The target is DNA-directed RNA polymerase subunit Rpo4 from an unclassified Candidatus Bathyarchaeota archaeon.

Target sequence: MQGDPLPYKVINSHPISNPEAKKILSSIGEENLDQFQKRTLDYTTKFSKVDAETAEKLIKELTTKFELTEVEAIEIVNCMPKTVEELRTFFAGGRRIIEMEKLNAIIDLLNAHSS

Starting binder sequence: MALRLIYVDLDEDGDVVGLRFPLLDDPDVAYVVTFRDPDDPEYVWVYEFSRDGKDVTASRFRR

Folding the sequences together gives this model.
């Protein structure tokens, strides 16, 4: 079924972190946003834990060095978990087994960029 | 609790042409896209895409 009601042609669609979404919405200008986009800007402002440059760097390292999926990496950066227990929830609700040494290394990486 | 993700839509030049974002309190909606009504700029179209990808609901709201 053709389900393309949108007024623009989309070549690619991919997930982004809350910090990147905040950056994009801010660059448009709050006065130019609709009420739903304003809610999204408020949300991403409240829940962003790092700036967009830091988020991009972390996501790249998580997906390459730690071989996480893009979705896993983005969710982790949106949250910036502090403990292995929190971190484990991002891997299929805890069902994808990740060795403790790797989990600790990820937490160390996140802590290095959280201040 | 994991948050549902925001998506960016890109055109052939790699420029951002839209955002897709979750509704915070509606788990059945995968994402929402909004855009200004081309015929009446005081209104915004809101398109809700279902999680299974089979349904799209459209509504129009005053800005």
């Amino acid at each position: 079924m053709q389900g393309d009601p949108l007024p623009y042609k989309v070549i690619n669609s991919h997930p982004i972190s809350n910090p990147e979404a905040k950056k994009i919405l801010s660059s448009i200008g709050e006065e130019n946003l609709d009420q739903f986009q304003k809610r999204t800007l408020d949300y991403t402002t409240k829940f962003s834990k790092v700036d967009a440059e830091t988020a991009e760097k972390l996501i790249k390292e998580l997906t390459t060095k730690f071989e996480l999926t893009e979705v896993e990496a983005i969710e982790i950066v949106n949250c910036m978990p502090k403990t292995v227990e929190e971190l484990r929830t991002f891997f299929a609700g805890g069902r994808r087994i990740i060795e403790m040494e790797k989990l600790n290394a990820i937490i160390d990486l996140l802590n290095a960029h959280s201040s | 609790m994991a948050l549902r993700l925001i998506y960016v839509d890109l055109d052939e030049d790699g420029d951002v042409v839209g955002l897709r974002f979750p509704l915070l309190d509606d788990p059945d909606v995968a994402y929402v896209v909004t855009f200004r009504d081309p015929d009446d700029p005081e209104y915004v179209w809101v398109y809700e895409f279902s999680r299974d990808g089979k349904d799209v609901t459209a509504s129009r709201f005053r800005r």

All structures and binding outcomes described here are computational predictions, not measurements.

In trial 1, with Phe21Tyr/Phe35Ile, the binder's predicted affinity stays about where it was. Binder Phe21, in the second strand, lies against target Phe36 and Thr40. Tyrosine keeps the Thr40 contact but exchanges Phe36 for a hydrogen bond to Gln37. In the third strand, Ile35 retains the contact with target Pro7 and adds Tyr8. These changes bring no clear net benefit, and the starting design remains the best design so far.

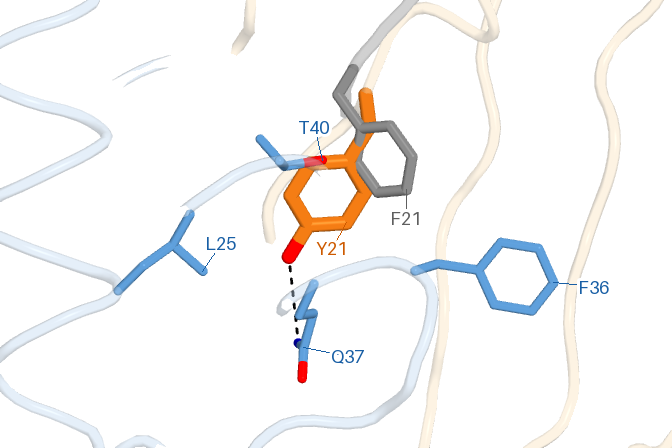
Phe21Tyr near target Leu25, Phe36, Gln37 and Thr40, with the old side chain gray, the new one orange and target residues blue. Here and below, any dashes link polar atoms that lie close in one sampled model; the text follows the consensus of the predictions, so the two can differ.

In trial 2, modeling suggests that Val17Pro/Phe61Lys costs the binder a great deal of affinity. Second-strand Val17 originally rests on target Tyr8, while fifth-strand Phe61 has no consistent partner. The variant cannot be placed reliably on the target. Proline lacks an amide hydrogen and restricts the backbone, so it may distort the second strand.

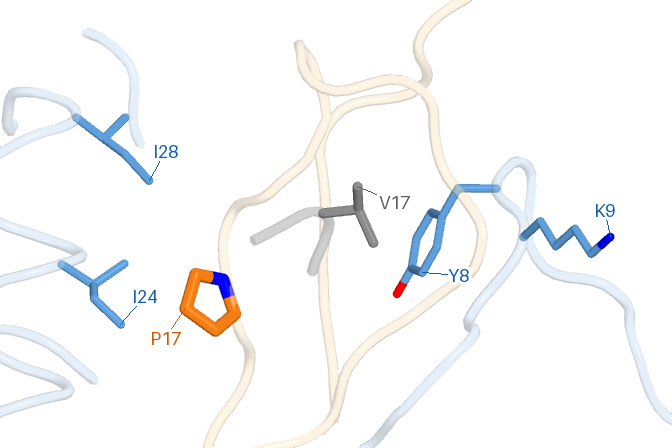
Val17Pro, superimposed on the earlier design's pose, with target Tyr8, Lys9, Ile24 and Ile28.

The change in trial 3 is Phe49Met/Phe61Asp, and the predicted verdict is roughly neutral for binding. Fourth-strand Phe49 covers target Pro5 and Leu6, whereas methionine retains only Leu6. Asp61 merely grazes target Gln35 and Phe36. Neither aromatic ring appears essential, and the starting design is kept.

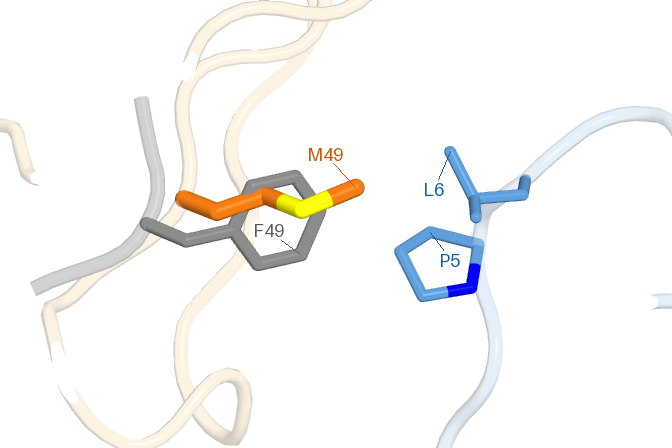
Phe49Met with target Pro5 and Leu6.

With Gly18Ala/Phe49Leu in trial 4, computed affinity is essentially unchanged. The methyl group of Ala18, in the second strand, turns a glancing contact with target Tyr8 into direct packing. Leu49, like methionine, holds target Leu6 and releases Pro5. A gain and a loss may offset each other, or both may be minor. Neither replacement is retained.

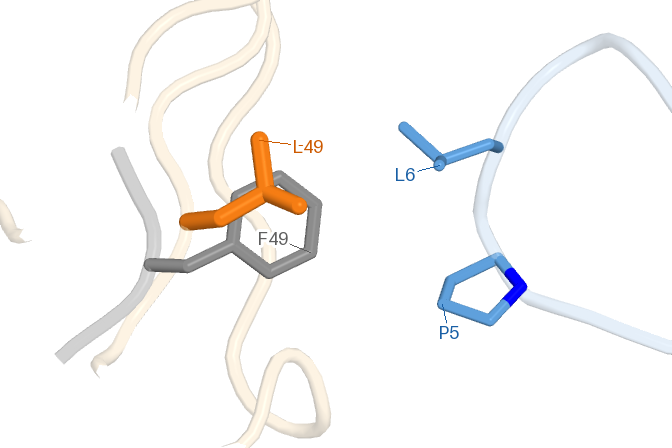
Phe49Leu with target Pro5 and Leu6.

Modeling of trial 5 indicates that, upon Val17Pro/Phe61Tyr, the binder loses much of its affinity. Again no dependable pose replaces the one in which binder Val17 meets target Tyr8. The same result now accompanies both a charged and an aromatic residue at position 61, which points to the shared proline as the likely cause.

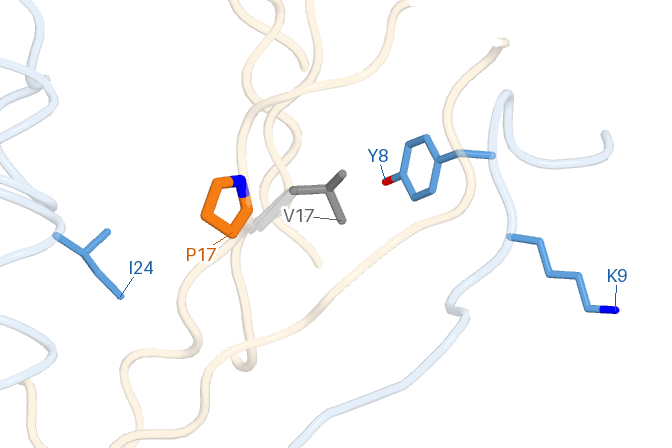
Val17Pro with target Tyr8, Lys9 and Ile24.

Trial 6 introduces Ile6Gly/Arg63Lys, predicted to be strongly destabilizing for binding. Binder Ile6, just before the first strand, forms a backbone hydrogen bond with target Ile16 and sets its side chain against Ile16 and Ala21. The terminal Arg63 only brushes target Glu31, Asn32 and Leu33. The variant's position on the target is uncertain. Glycine is the likelier cause, since it removes a hydrophobic anchor and loosens the backbone.

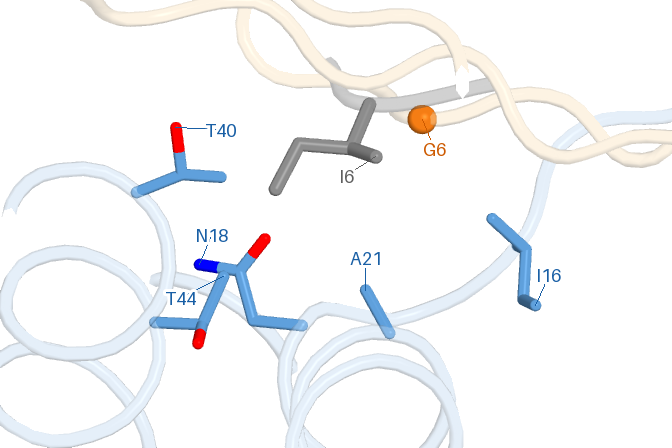
Ile6Gly with target Ile16, Asn18, Ala21, Thr40 and Thr44.

With Ala2Ser/Val44Pro in trial 7, predicted affinity falls. Binder Ala2 has no stable contact to lose, but Val44, in the fourth strand, sits against target Asp34. No trustworthy pose is obtained, so the new contacts are unknown. Disruption of the strand by proline is a plausible explanation.

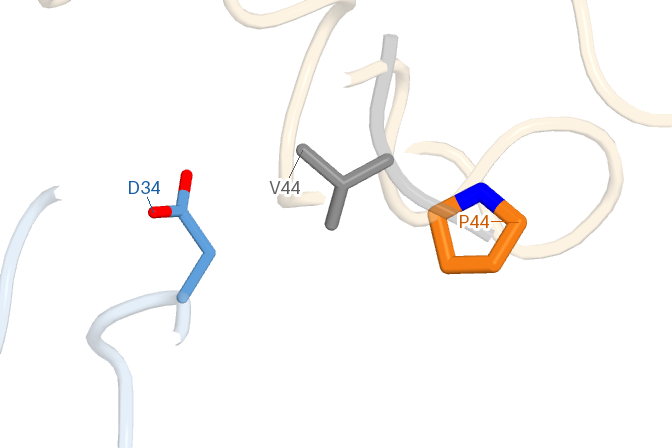
Val44Pro, superimposed on the earlier design's pose, with target Asp34.

In trial 8, the model suggests that Leu19Val/Arg20His/Phe21Tyr lowers affinity. All three lie in the second strand. The shorter Val19 no longer reaches target Leu25, and His20, like arginine, makes only marginal contacts. Tyr21 just skims target Thr40, without the Phe36 packing of phenylalanine or the Gln37 hydrogen bond seen in trial 1. Because tyrosine was tolerated there, its altered neighbors probably contribute to the decline.

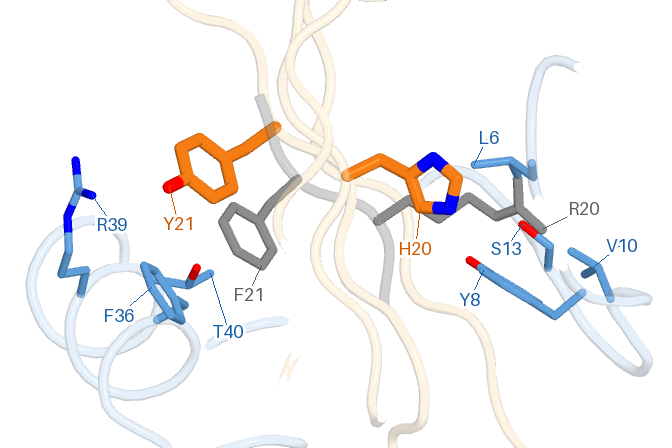
Phe21Tyr and Arg20His with target Leu6, Tyr8, Val10, Ser13, Phe36, Arg39 and Thr40.

For trial 9, the change is Phe21Trp/Leu24Ala and the computed verdict is destabilizing for binding. Trp21 keeps target Thr40 but, despite its larger ring, loses Phe36. Shortening the binder's loop residue Leu24 removes its contact with target Tyr43. Either a poorly fitting indole or the lost loop packing could be responsible.

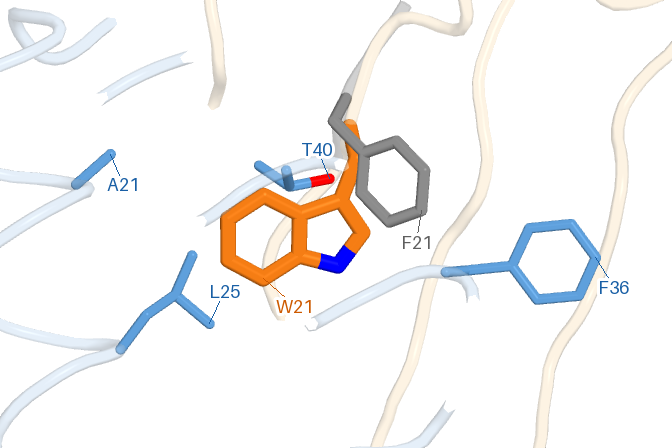
Phe21Trp with target Ala21, Leu25, Phe36 and Thr40.

With Val8Pro/Asp9Pro in trial 10, modeled affinity drops sharply. Binder Val8 pairs its backbone with target His14 and packs against His14 and Ile16. Asp9 hydrogen-bonds to target Tyr8 and Ser13. The variant has no well-defined binding pose. Consecutive prolines remove backbone donors and the aspartate carboxylate, probably breaking the pairing between the binder's first strand and the target's strand.

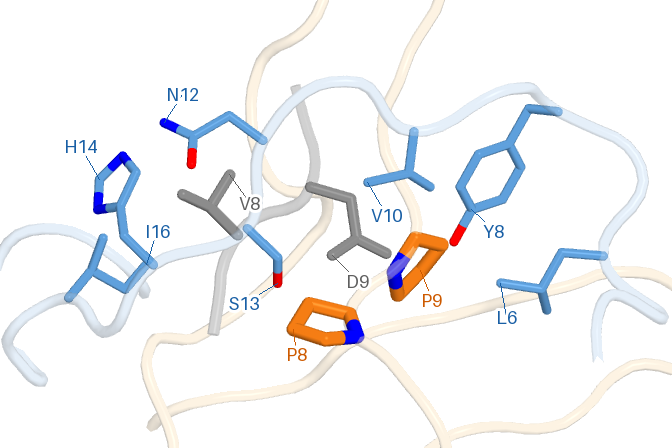
Val8Pro and Asp9Pro, superimposed on the earlier design's pose, with target Leu6, Tyr8, Val10, Asn12, Ser13, His14 and Ile16.

Modeling of trial 11 suggests that the binder loses affinity upon Tyr7Ser/Arg20Tyr/Phe61Glu. The ring of first-strand Tyr7 lies on target His14 and Pro15, which the small serine scarcely reaches. Tyr20 remains peripheral, as arginine was, and Glu61 finds no lasting partner. Loss of the broad surface of Tyr7 is the most evident explanation, although it is not tested alone.

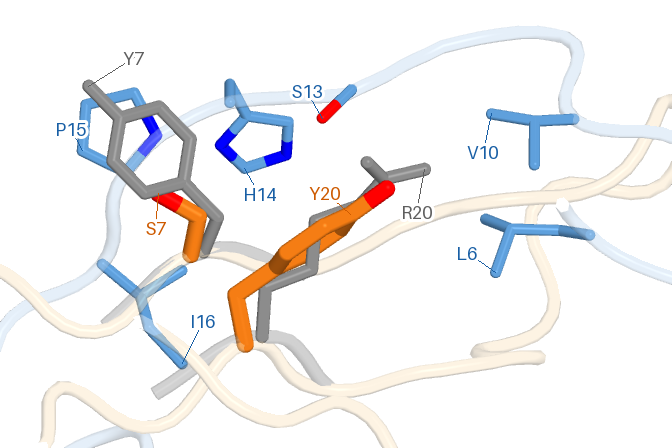
Tyr7Ser and Arg20Tyr with target Leu6, Val10, Ser13, His14, Pro15 and Ile16.

Trial 12 introduces Gly18Ala/Phe21Ser/Thr34Ser, predicted to be stabilizing for binding. Ala18 again packs on target Tyr8. Ser21 exchanges ring contacts with target Phe36 and Thr40 for a hydrogen bond to Thr40. Third-strand Ser34 preserves threonine's hydrogen bond to target Asp34 while giving up packing on Phe36. Small hydroxyl side chains may let the binder settle more closely against these polar residues, but credit cannot be divided among the replacements. All three are carried forward in the new best design so far.

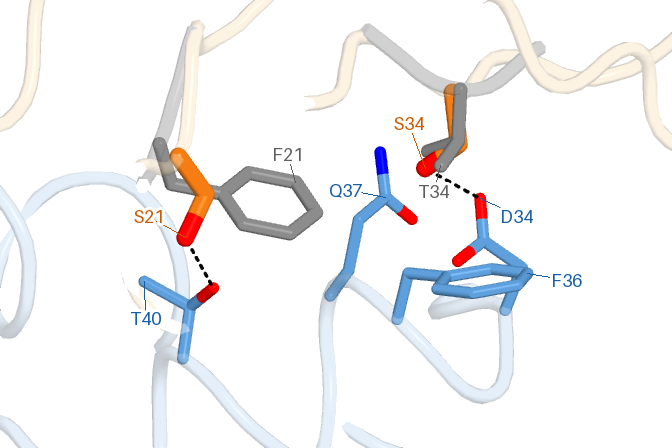
Thr34Ser and Phe21Ser with target Asp34, Phe36, Gln37 and Thr40.

With Leu5Pro/Phe49Ile added in trial 13, predicted affinity rises. Pro5 keeps leucine's contacts with target Pro15, Val71, Ile74 and Glu75. It lies in a loop, where its rigidity may help position the adjoining strand. Ile49 loses target Pro5 and only grazes Leu6, so direct contacts do not explain the gain. Elsewhere, binder Val44 and Phe61 engage target Phe36 as Val32 leaves it, and binder Arg62 forms a backbone hydrogen bond with target Gln35. Both replacements are kept.

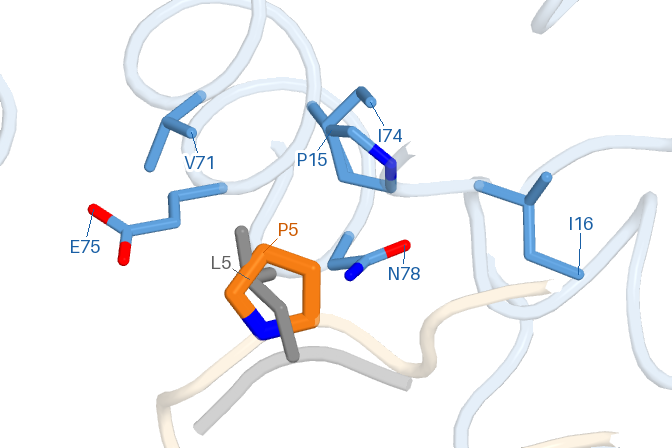
Leu5Pro with target Pro15, Ile16, Val71, Ile74, Glu75 and Asn78.

In trial 14, modeling suggests that the binder gains affinity upon Phe35Leu/Phe61Arg. Leu35 contacts target Tyr8 as well as Pro7, as isoleucine did without net benefit in trial 1. Arg61 maintains the packing on target Phe36, a ring suited to both its aliphatic stem and its positive charge. Binder Arg63 now hydrogen-bonds to the backbones of target Asn32 and Gln35. A better-secured C terminus may outweigh the contacts lost between binder Leu23 and target Thr40 and between binder Val33 and target Tyr8. This variant becomes the best design so far.

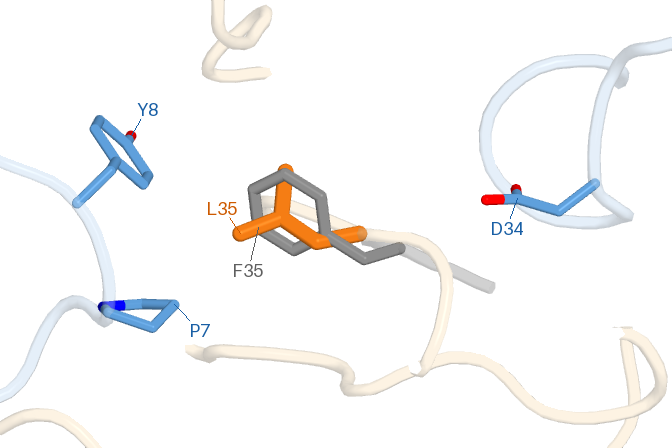
Phe35Leu with target Pro7, Tyr8 and Asp34.

The change in trial 15 is Ile6Val/Leu10Glu/Asp13Asn, with a computed verdict of about neutral for binding. Val6 preserves isoleucine's backbone bond to target Ile16 and its packing on Ile16 and Ala21, suggesting that a smaller branched side chain suffices. First-strand Glu10 stays paired with target Ile11 and Asn12 and trades leucine's packing for hydrogen bonds to Asn12 and His14. Binder position 13 remains uninvolved, and binder Pro5 loses target Val71. The replacements are not adopted.

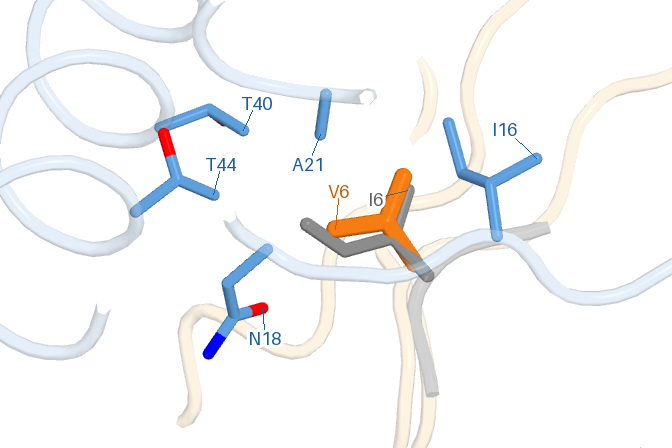
Ile6Val with target Ile16, Asn18, Ala21, Thr40 and Thr44.

With Tyr47Asp/Arg61Val/Arg63Thr in trial 16, expected affinity falls. Fourth-strand Tyr47 covers target Leu6 and Pro7, a nonpolar surface that the short, charged aspartate hardly contacts. Val61 still meets target Phe36. Thr63, however, loses arginine's hydrogen bonds to target Asn32 and Gln35 and its packing on Asp34. The losses at positions 47 and 63 could each contribute, and the variant is set aside.

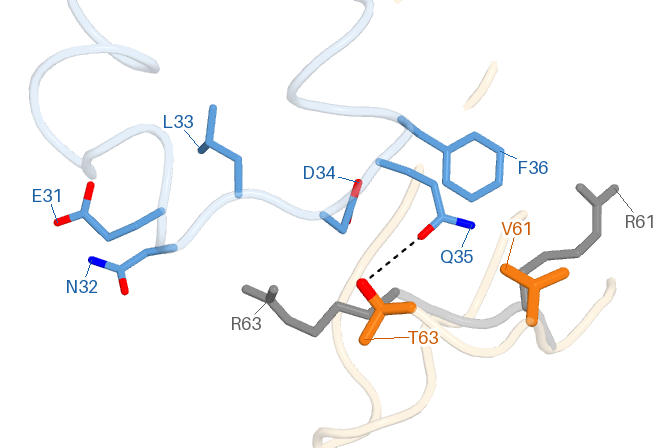
Arg63Thr and Arg61Val with target Glu31, Asn32, Leu33, Asp34, Gln35 and Phe36.

The best design overall is that of trial 14, carrying Leu5Pro/Gly18Ala/Phe21Ser/Thr34Ser/Phe35Leu/Phe49Ile/Phe61Arg. Its interface is modeled with confidence, and it is predicted to bind far better than the starting design.

Final binder sequence: MALRPIYVDLDEDGDVVALRSPLLDDPDVAYVVSLRDPDDPEYVWVYEISRDGKDVTASRRRR

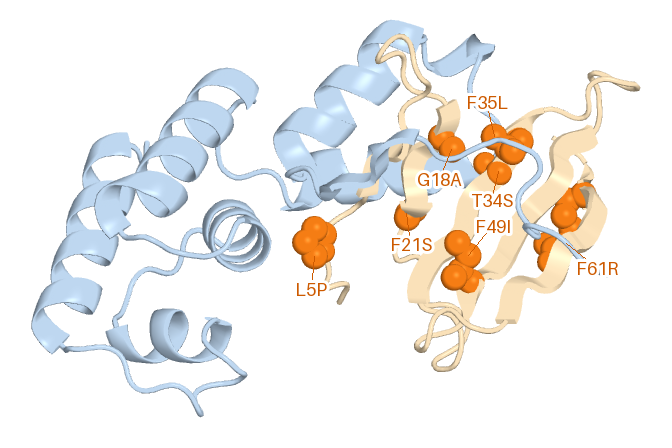
The final complex, with the target pale blue, the binder pale orange and side chains that differ from the start as orange spheres.

The predictions favor a binder whose residues 6 to 10 pair through their backbone with target Ile11 to Ile16. Along this segment they favor a branched hydrophobic residue at position 6, an aromatic ring at 7, valine at 8 and a hydrogen-bonding aspartate at 9, preceded by proline or leucine at 5. The target's Pro5 to Tyr8 loop suits nonpolar surfaces from binder Val17, Ala18, Leu35 and Tyr47, while binder Leu19 reaches target Leu25.

Around target Asp34 to Thr40, the favored combination is small hydroxyl side chains at binder positions 21 and 34, valines at 44 and 46 against target Phe36, and arginines at 61 to 63, with binder Asp25 forming a salt bridge to target Arg39. Binder positions 10 and 49 appear tolerant. The predictions argue against proline within the strands, glycine at position 6, and shortening the side chains at 7, 19, 24, 47 or 63, although each of these was tested only alongside other replacements.